# Designing a minibinder against a DUF2478 domain-containing protein

The target is a DUF2478 domain-containing protein from Pseudomonadota.

Target sequence: MVLNPVVSVPVAALVYGKSSRGADALLADFARDQLARGRRLHGLLQHEITPTDGGRPQRRLSDLRSGRLYRLSQDLGSGSQACSLDAGALAVASEVLREALDAHAELVIVNRYGAIEAAGGGFAQEMLALMSNGIPLLTVVSATLLPEWRRFTGQAGLELPVARAPLQAWFEQVAVPRQAARTGGASA

Starting binder: MIKDNLTKEEDKKYKKLVKELVKELRKRGFSKDQIAFQIRIFLVRQNVSFDQQERFIELLLDR

Predicted complex (target, then binder):
């Protein structure tokens, strides 16, 4: 076996304490800004929507390129804290991540590494595939799941505070286009 | 396709390759978590499911 271990992966997680809302908002703002700059971002963002009728906040998952929305929560009664997609929505969202493997993505955002991923479900398989291909990967993780996240990434991932500057600096380090020799000649 | 169930031939092949990987990486001083990650990376490239990856890790690294 020719052994070339992967000792450095371009993987980062925004680490949150009690609420993910700041991290979710930062990811959305960051993704919007990078897309406006012409970066090839793919992935899934998480949103929380409060219905106008005063119902419980609902969580949505969006494909950050198309804007397509999926219902993220399954209503299992009061007391459930699990966020999940139904099987059909999970399959479609997983395809967003698999297509990024072929799209020469400069960054893939996965909305969350949560309890489902820690148990091997959700997007865990797709996250591993992205890492195995050296594609920069950014996600959000609860501080309570850091032991699982560290085991999942072999401690090769960067743990970021919920702050724009360190996130931006990390992305600029990992998003090095090797084919930047193309001079577009935009003198028009 | 993701492989949730391995044939006898696949299981034997991956056991052999993972054993060799563990032996070599331990010799090079990799930590248990680092070796587990390398096993996951190798097996995901073979389209082996997460559950099967964890099975190989428990069987061949955690012993």
């Amino acid at each position: 076996m020719v052994l070339n271990p992967v000792v450095s992966v371009p993987v980062a997680a925004l680490v949150y304490g009690k609420s993910s809302r700041g991290a979710d908002a930062l990811l959305a703002d960051f993704a919007r800004d990078q897309l406006a700059r012409g970066r090839r971002l793919h992935g899934l963002l998480q949103h929380e929507i409060t219905p106008t009728d005063g119902g419980r906040p609902q969580r949505r998952l969006s494909d950050l390129r198309s804007g397509r929305l999926y219902r993220l929560s399954q209503d299992l009664g009061s007391g459930s804290q699990a966020c999940s997609l139904d099987a059909g929505a999970l399959a479609v969202a997983s395809e967003v991540l698999r297509e990024a493997l072929d799209a020469h993505a400069e960054l893939v955002i996965v909305n969350r590494y949560g309890a489902i991923e820690a148990a091997g479900g959700g997007f865990a398989q797709e996250m591993l595939a992205l890492m195995s291909n050296g594609i920069p990967l950014l996600t959000v993780v609860s501080a309570t799941l850091l032991p699982e996240w560290r085991r999942f990434t072999g401690q090769a991932g960067l743990e970021l505070p919920v702050a724009r500057a360190p996130l931006q600096a990390w992305f600029e380090q990992v998003a090095v286009p090797r084919q930047a020799a193309r001079t577009g000649g935009a003198s028009a | 396709m993701i492989k949730d169930n391995l044939t006898k031939e696949e299981d034997k092949k991956y056991k052999k390759l993972v054993k060799e990987l563990v032996k070599e990486l331990r010799k090079r001083g990799f930590s248990k978590d680092q070796i587990a990650f390398q096993i996951r990376i190798f097996l995901v490239r073979q389209n082996v499911s997460f559950d099967q990856q964890e099975r190989f890790i428990e069987l061949l690294l955690d012993r």

All the structures here, and the effect of every edit on binding, are computed predictions rather than measurements.

## Helix 2 and its neighbours

With R40L and E54M in place, the binder is predicted to fall far short of the running best, here the starting design. Its R40, on helix 2, lies against the target's L128 and hydrogen-bonds to the backbone of R151, while its E54, on helix 3, forms a salt bridge with R151. Hydrophobic replacements can make neither polar interaction, which may be why no reliable binding mode emerges.

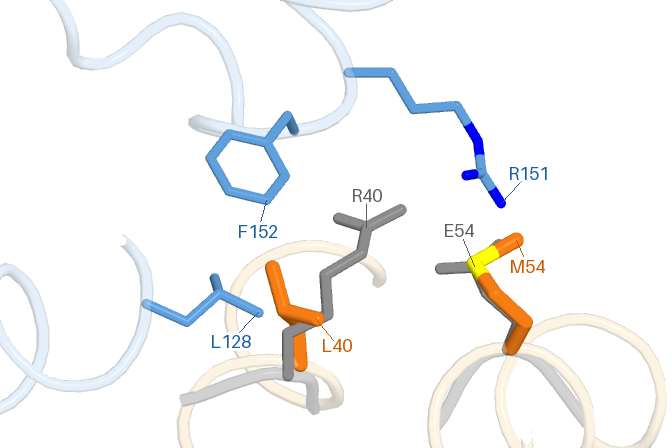
Binder edits R40L and E54M, laid onto the earlier design's pose near target L128, R151 and F152, with old side chains gray, new ones orange and target residues blue. Only one of the repeated predictions is pictured each time, with dashes for its possible hydrogen bonds; a bond that most other predictions lack is treated as absent in the text.

The L17I and S49H edits leave predicted affinity about where it was. On the binder's helix 1, L17 rests on the target's M1, whereas isoleucine only grazes L3. Binder loop position 49 just brushes the target's Q125 as either serine or histidine. Both sites look peripheral, and the starting design stays.

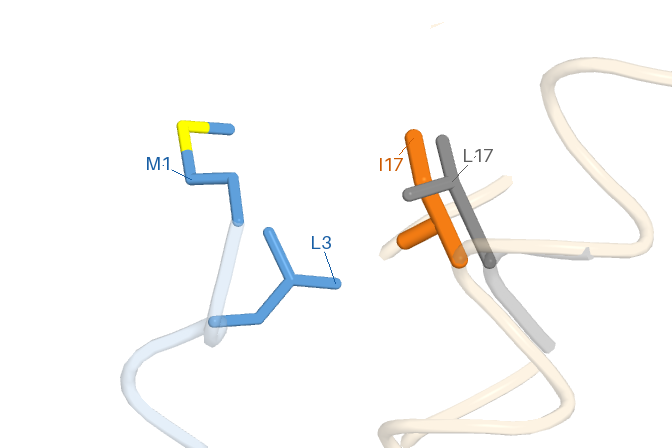
Binder edit L17I, with target M1 and L3.

Set against the running best, the R45Y and E54Y variant is modelled as a far poorer binder. The binder's R45, on helix 2, lies against the target's S132 and hydrogen-bonds to its backbone. A rigid ring may be unable to reproduce that reach, and Y54 gives up the salt bridge to the target's R151. The model cannot place this variant with confidence, and either edit could be responsible.

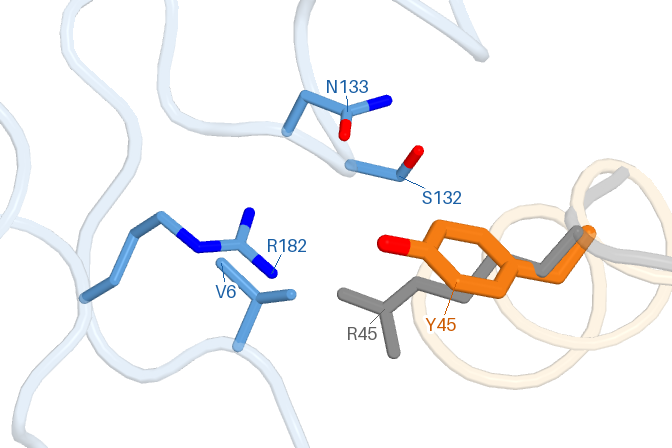
Binder edit R45Y, with target V6, S132, N133 and R182.

With E20I and V44T, the binder is expected to underperform the running best by a wide margin. I20 gives helix 1 a new contact with the target's L3. On helix 2, V44 sits on the target's L128 and A129, and threonine trades A129 for S132. Hydrogen bonds also disappear between binder Q38 and the target's V6 backbone, and between the binder's V48 backbone and target Q125. I suspect the hydroxyl suits this greasy spot poorly, though V44T is not tested alone.

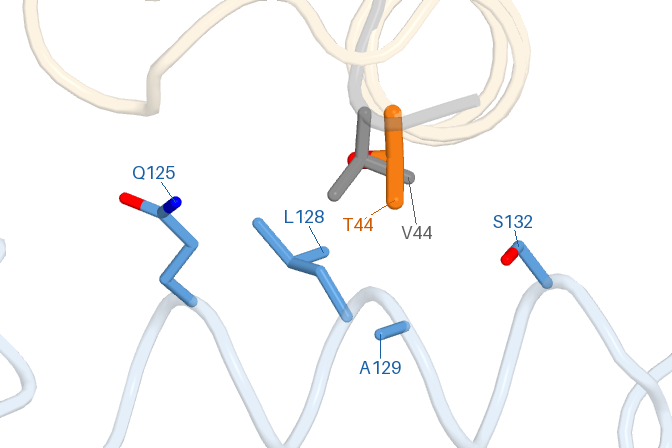
Binder edit V44T, with target Q125, L128, A129 and S132.

## The target helix around S132

The R45K and L59K edits boost predicted affinity, and this variant becomes the running best. Like arginine, the binder's K45 lies against the target's S132 and donates a hydrogen bond to its backbone, so a long, flexible donor seems to fit here. Position 59, on the binder's helix 3, has no lasting contact with the target before or after. These contacts do not explain the gain.

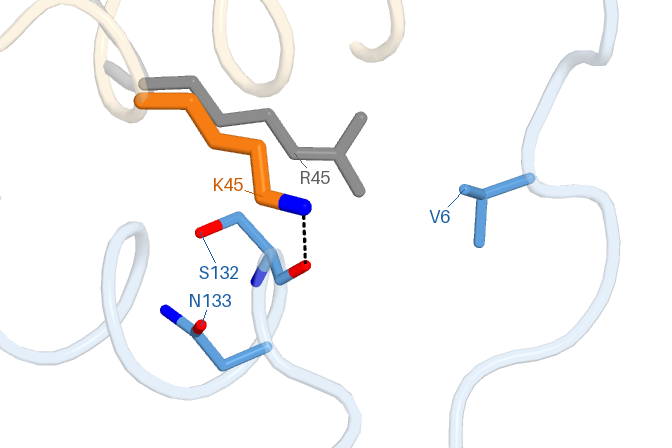
Binder edit R45K, with target V6, S132 and N133.

The D33G and V44I variant is computed to bind far less well than the running best, and has no dependable docked structure. The binder's D33, on helix 2, rests against the target's R151. Glycine removes that side chain and tends to loosen a helix, while isoleucine adds bulk where V44 meets the target's L128 and A129. Either could do the damage.

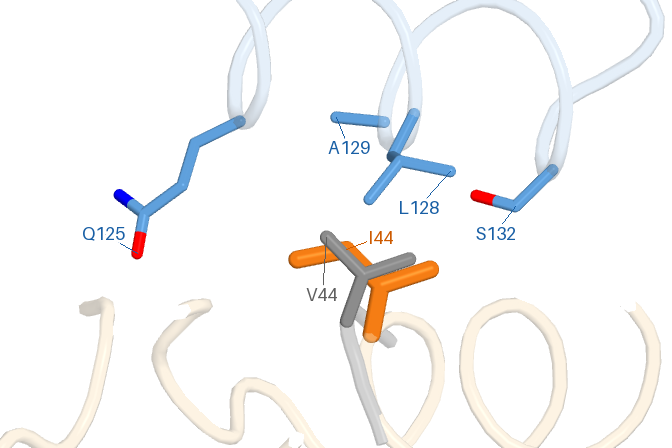
Binder edit V44I, with target Q125, L128, A129 and S132.

With D33E and I41K, the binder appears in the model to trail the running best badly, again without a credible placement. E33 keeps the negative charge that lay beside the target's R151. The harsher change is on the binder's helix 2 at I41, which covers the target's M131 and S132. Lysine would probably bury a charge there, making it the likelier culprit.

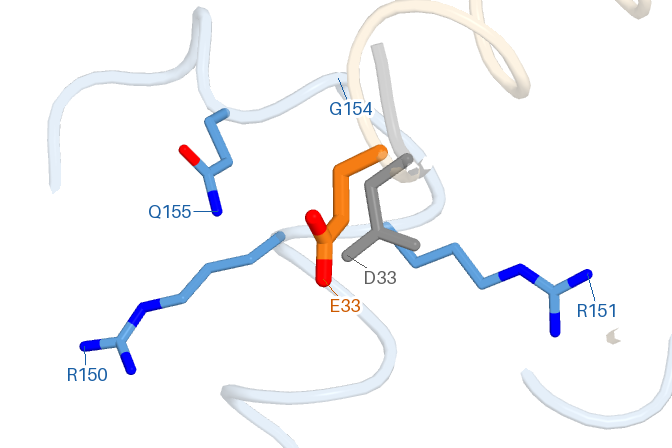
Binder edit D33E, with target R150, R151, G154 and Q155.

## The target's N-terminal segment and R151

The L25F and F30L edits leave predicted affinity essentially intact. On the binder's helix 1, position 25 moves from the target's P5 to N4 and V6, and loop position 30 moves from P5 and V7 to V6. Binder E24 gains hydrogen bonds to target N4, while binder Q38 loses its bond to the V6 backbone. This edge seems to accept several arrangements, and the running best is unchanged.

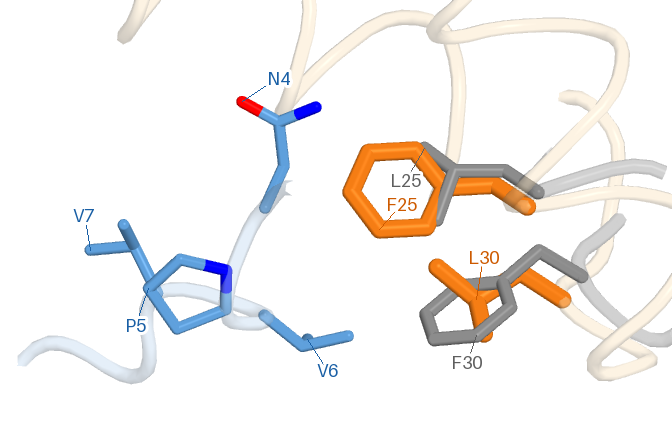
Binder edits L25F and F30L, with target N4, P5, V6 and V7.

Compared with the running best, the R40K and E54R variant has weaker modelled binding. The binder's K40 still lies on the target's L128 but misses the hydrogen bond to the R151 backbone. R54 cannot pair with the target's R151 as glutamate did, and bonds to the backbone of A119 instead. Binder F37 picks up target V6 and F152, apparently too little to repay the lost polar interactions.

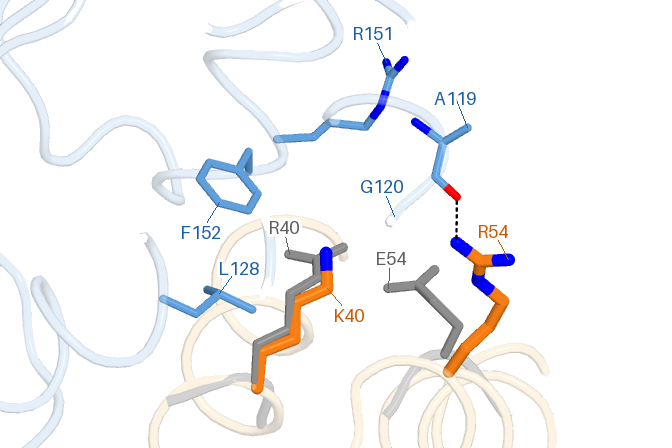
Binder edits R40K and E54R, with target A119, G120, L128, R151 and F152.

With D33K and Q38M, the binder is predicted to do much worse than the running best, and no trustworthy complex forms. K33 would put a positive charge beside the target's R151. Further along helix 2, M38 lacks the amide with which glutamine bonds to the target's V6 backbone. That bond vanished without penalty in the L25F and F30L variant, so I lean towards charge repulsion as the cause.

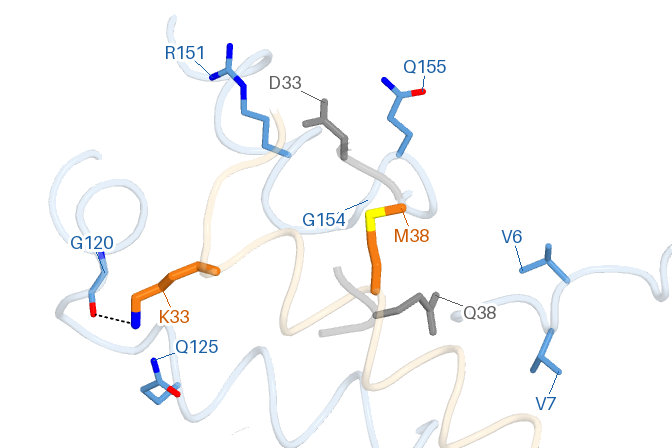
Binder edits Q38M and D33K, with target V6, V7, G120, Q125, R151, G154 and Q155.

The E20M and L21F edits make little difference to expected affinity, and neither is kept. The original helix 1 residues only skim the target's M1 and V2, whereas both replacements settle against its L3. Extra hydrophobic contact with this tip of the target seems to buy little.

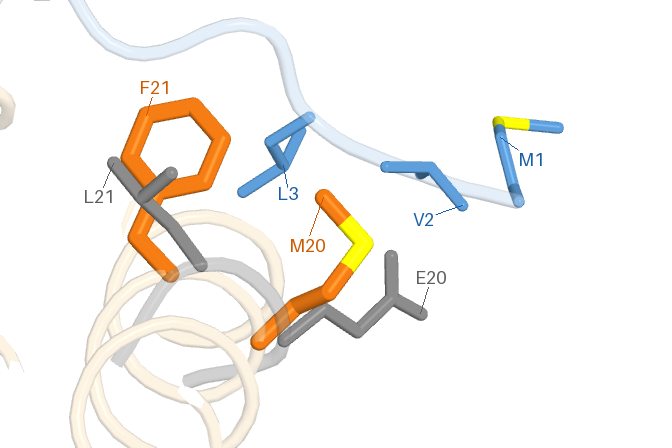
Binder edits E20M and L21F, with target M1, V2 and L3.

## The aromatic contacts

The F50Y and D51K variant is computed to bind better than the running best, and takes its place. On the binder's helix 3, Y50 does what phenylalanine did: it lies against the target's G120, L128 and F152, and its backbone hydrogen-bonds to Q125. Binder position 51 stays clear of the target as either residue. No new contact accounts for the gain, and neither edit can claim it alone.

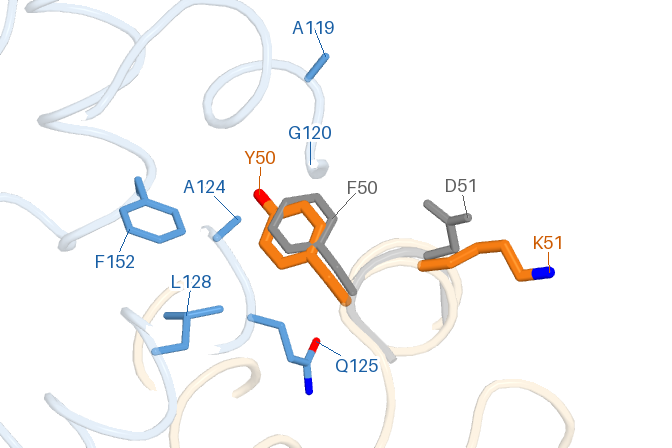
Binder edits F50Y and D51K, with target A119, G120, A124, Q125, L128 and F152.

With L17A and F37Y, the binder is predicted to lag far behind the running best. Binder position 17 makes no stable contact here as either residue. F37, on helix 2, nestles among the target's V9, M131, T153 and G154, and tyrosine keeps only T153 and G154. Binder F30 also lets go of target V7, and Q38 of V6. The added hydroxyl may be unwelcome in this largely nonpolar site.

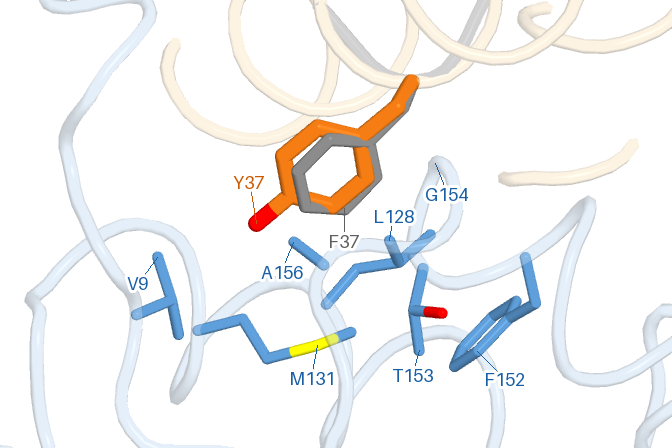
Binder edit F37Y, with target V9, L128, M131, F152, T153, G154 and A156.

Pairing E20A with F37Y also cuts predicted affinity sharply. Neither glutamate nor alanine at binder position 20 engages the target steadily. Y37 holds the target's V9, T153 and G154 this time but again loses M131, and binder L25 and Q38 come off the target's P5. A similar drop with a different partner edit points to the tyrosine.

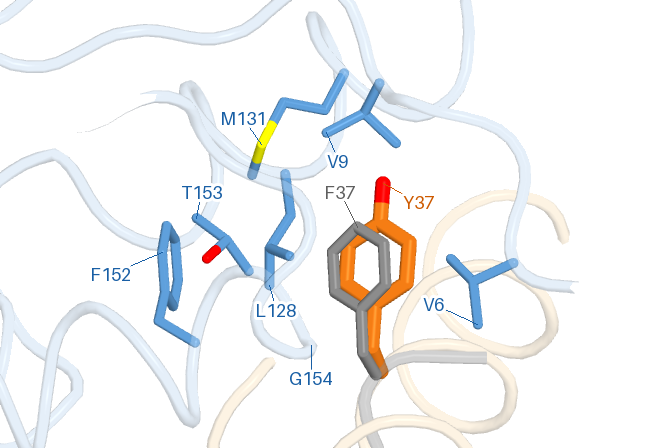
Binder edit F37Y, with target V6, V9, L128, M131, F152, T153 and G154.

## The middle of helix 2

The I41L and F42M variant shows stronger modelled binding than the running best, and both edits are carried forward. The binder's L41 covers the target's M131 and S132 as isoleucine did, and position 42 has no persistent contact either way. Binder R40 gains a hydrogen bond to the target's F152 backbone, while F30 loses target V7, and Q38 loses P5 and its bond to V6. The helix may seat a little differently, though the edits cannot be separated.

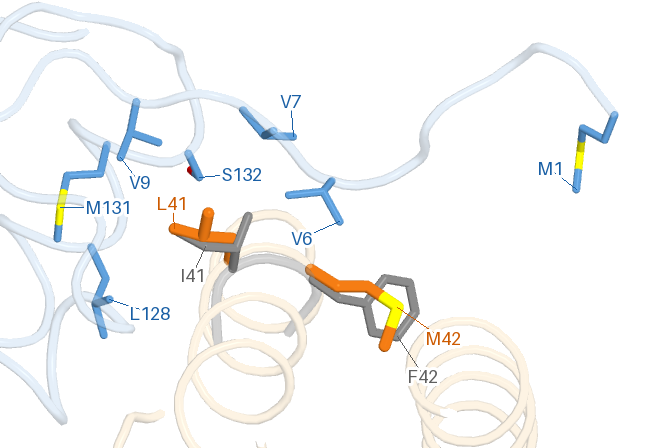
Binder edits I41L and F42M, with target M1, V6, V7, V9, L128, M131 and S132.

With D33E and F37Y, the binder is expected to underperform the running best. Its E33 leaves the target's R151 and hydrogen-bonds to Q155. Y37 keeps the target's M131 but loses V9. Every tyrosine variant at this position thus gives up V9, M131 or both, suggesting that phenylalanine fits better.

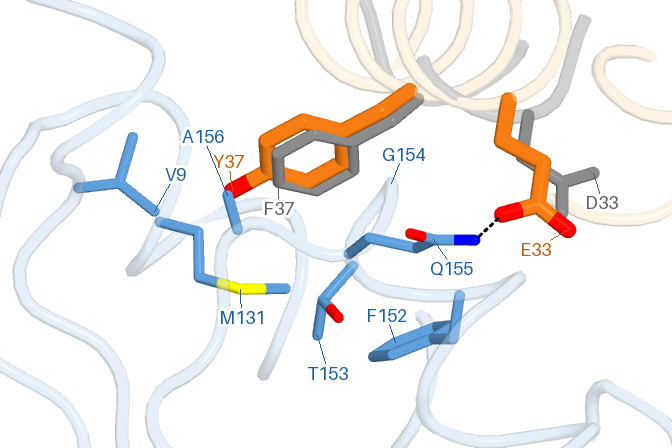
Binder edits F37Y and D33E, with target V9, M131, F152, T153, G154, Q155 and A156.

The L41M and S49R edits lower predicted affinity. The binder's M41 still covers the target's M131 and S132, R49 only brushes Q125 as serine did, and binder Q38 even regains its bond to the target's V6 backbone. Methionine's flexibility might cost something, but the contacts leave the loss unexplained.

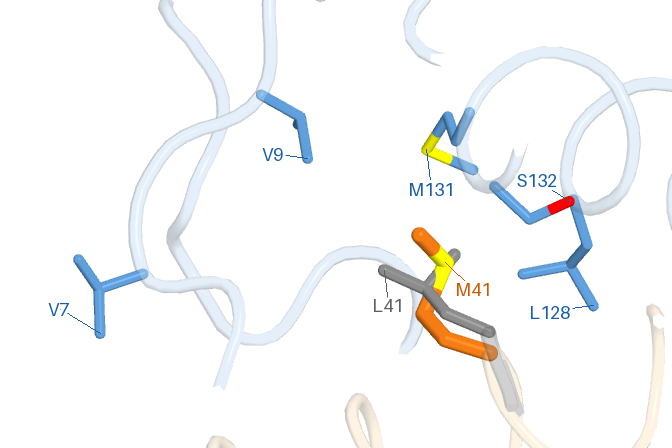
Binder edit L41M, with target V7, V9, L128, M131 and S132.

Set against the running best, the R40Q and L41I variant is computed to bind more weakly. The binder's Q40 stays on the target's L128 but loses the hydrogen bonds to the backbone of R151 and F152, plausibly because it is shorter and has fewer donors. I41 touches the same target residues as leucine. New contacts from binder E24, F30 and F37 to target L3, V7 and F152, respectively, do not appear to compensate.

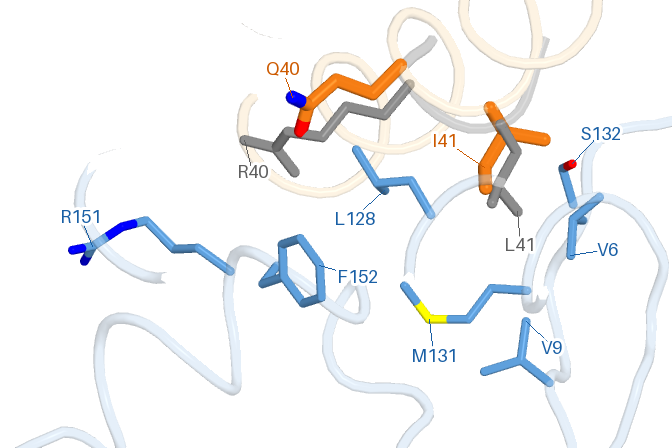
Binder edits L41I and R40Q, with target V6, V9, L128, M131, S132, R151 and F152.

## The interface as a whole

The best design overall carries I41L, F42M, R45K, F50Y, D51K and L59K. It is predicted to bind far better than the start, through a confidently modelled interface.

Final binder: MIKDNLTKEEDKKYKKLVKELVKELRKRGFSKDQIAFQIRLMLVKQNVSYKQQERFIEKLLDR

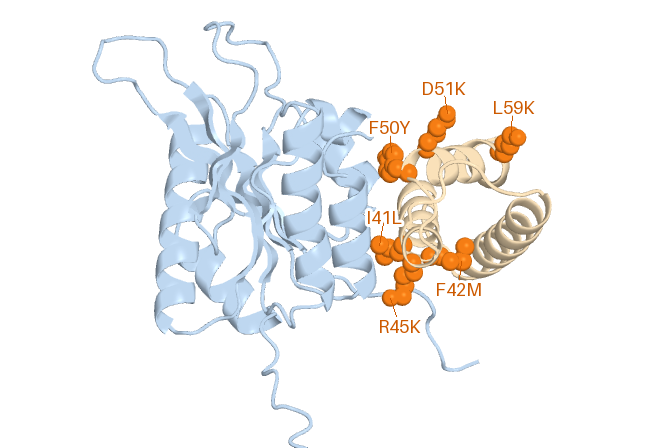
The final complex, with the target pale blue, the binder pale orange and side chains that differ from the start as orange spheres.

The predictions favor a binder that lays helix 2 across the target's L128, M131 and S132 and reaches the stretch from R151 to G154. Its hydrophobic core is F37 against the target's V9 and M131, L41 over M131 and S132, and a small nonpolar V44 on L128 and A129. From helix 3, an aromatic at position 50, tyrosine in the best design, covers the target's G120, L128 and F152, while the binder backbone at 48 and 50 bonds to Q125.

Around that core, the predictions favor R40 bonding to the target's R151 and F152 backbone, K45 bonding to its S132 backbone and N133, and D33 beside its R151. Binder E54 also seems worth keeping: every variant replacing it fares worse, although its salt bridge is absent from the final model.

The clearest thing to avoid is tyrosine at binder position 37. Since edits came in pairs, the other cautions are softer: a charge at 41, a polar or larger residue at 44, a ring at 45, glycine or lysine at 33, and any loss of arginine at 40. Extra contact between helix 1 and the target's N-terminus brings no predicted gain.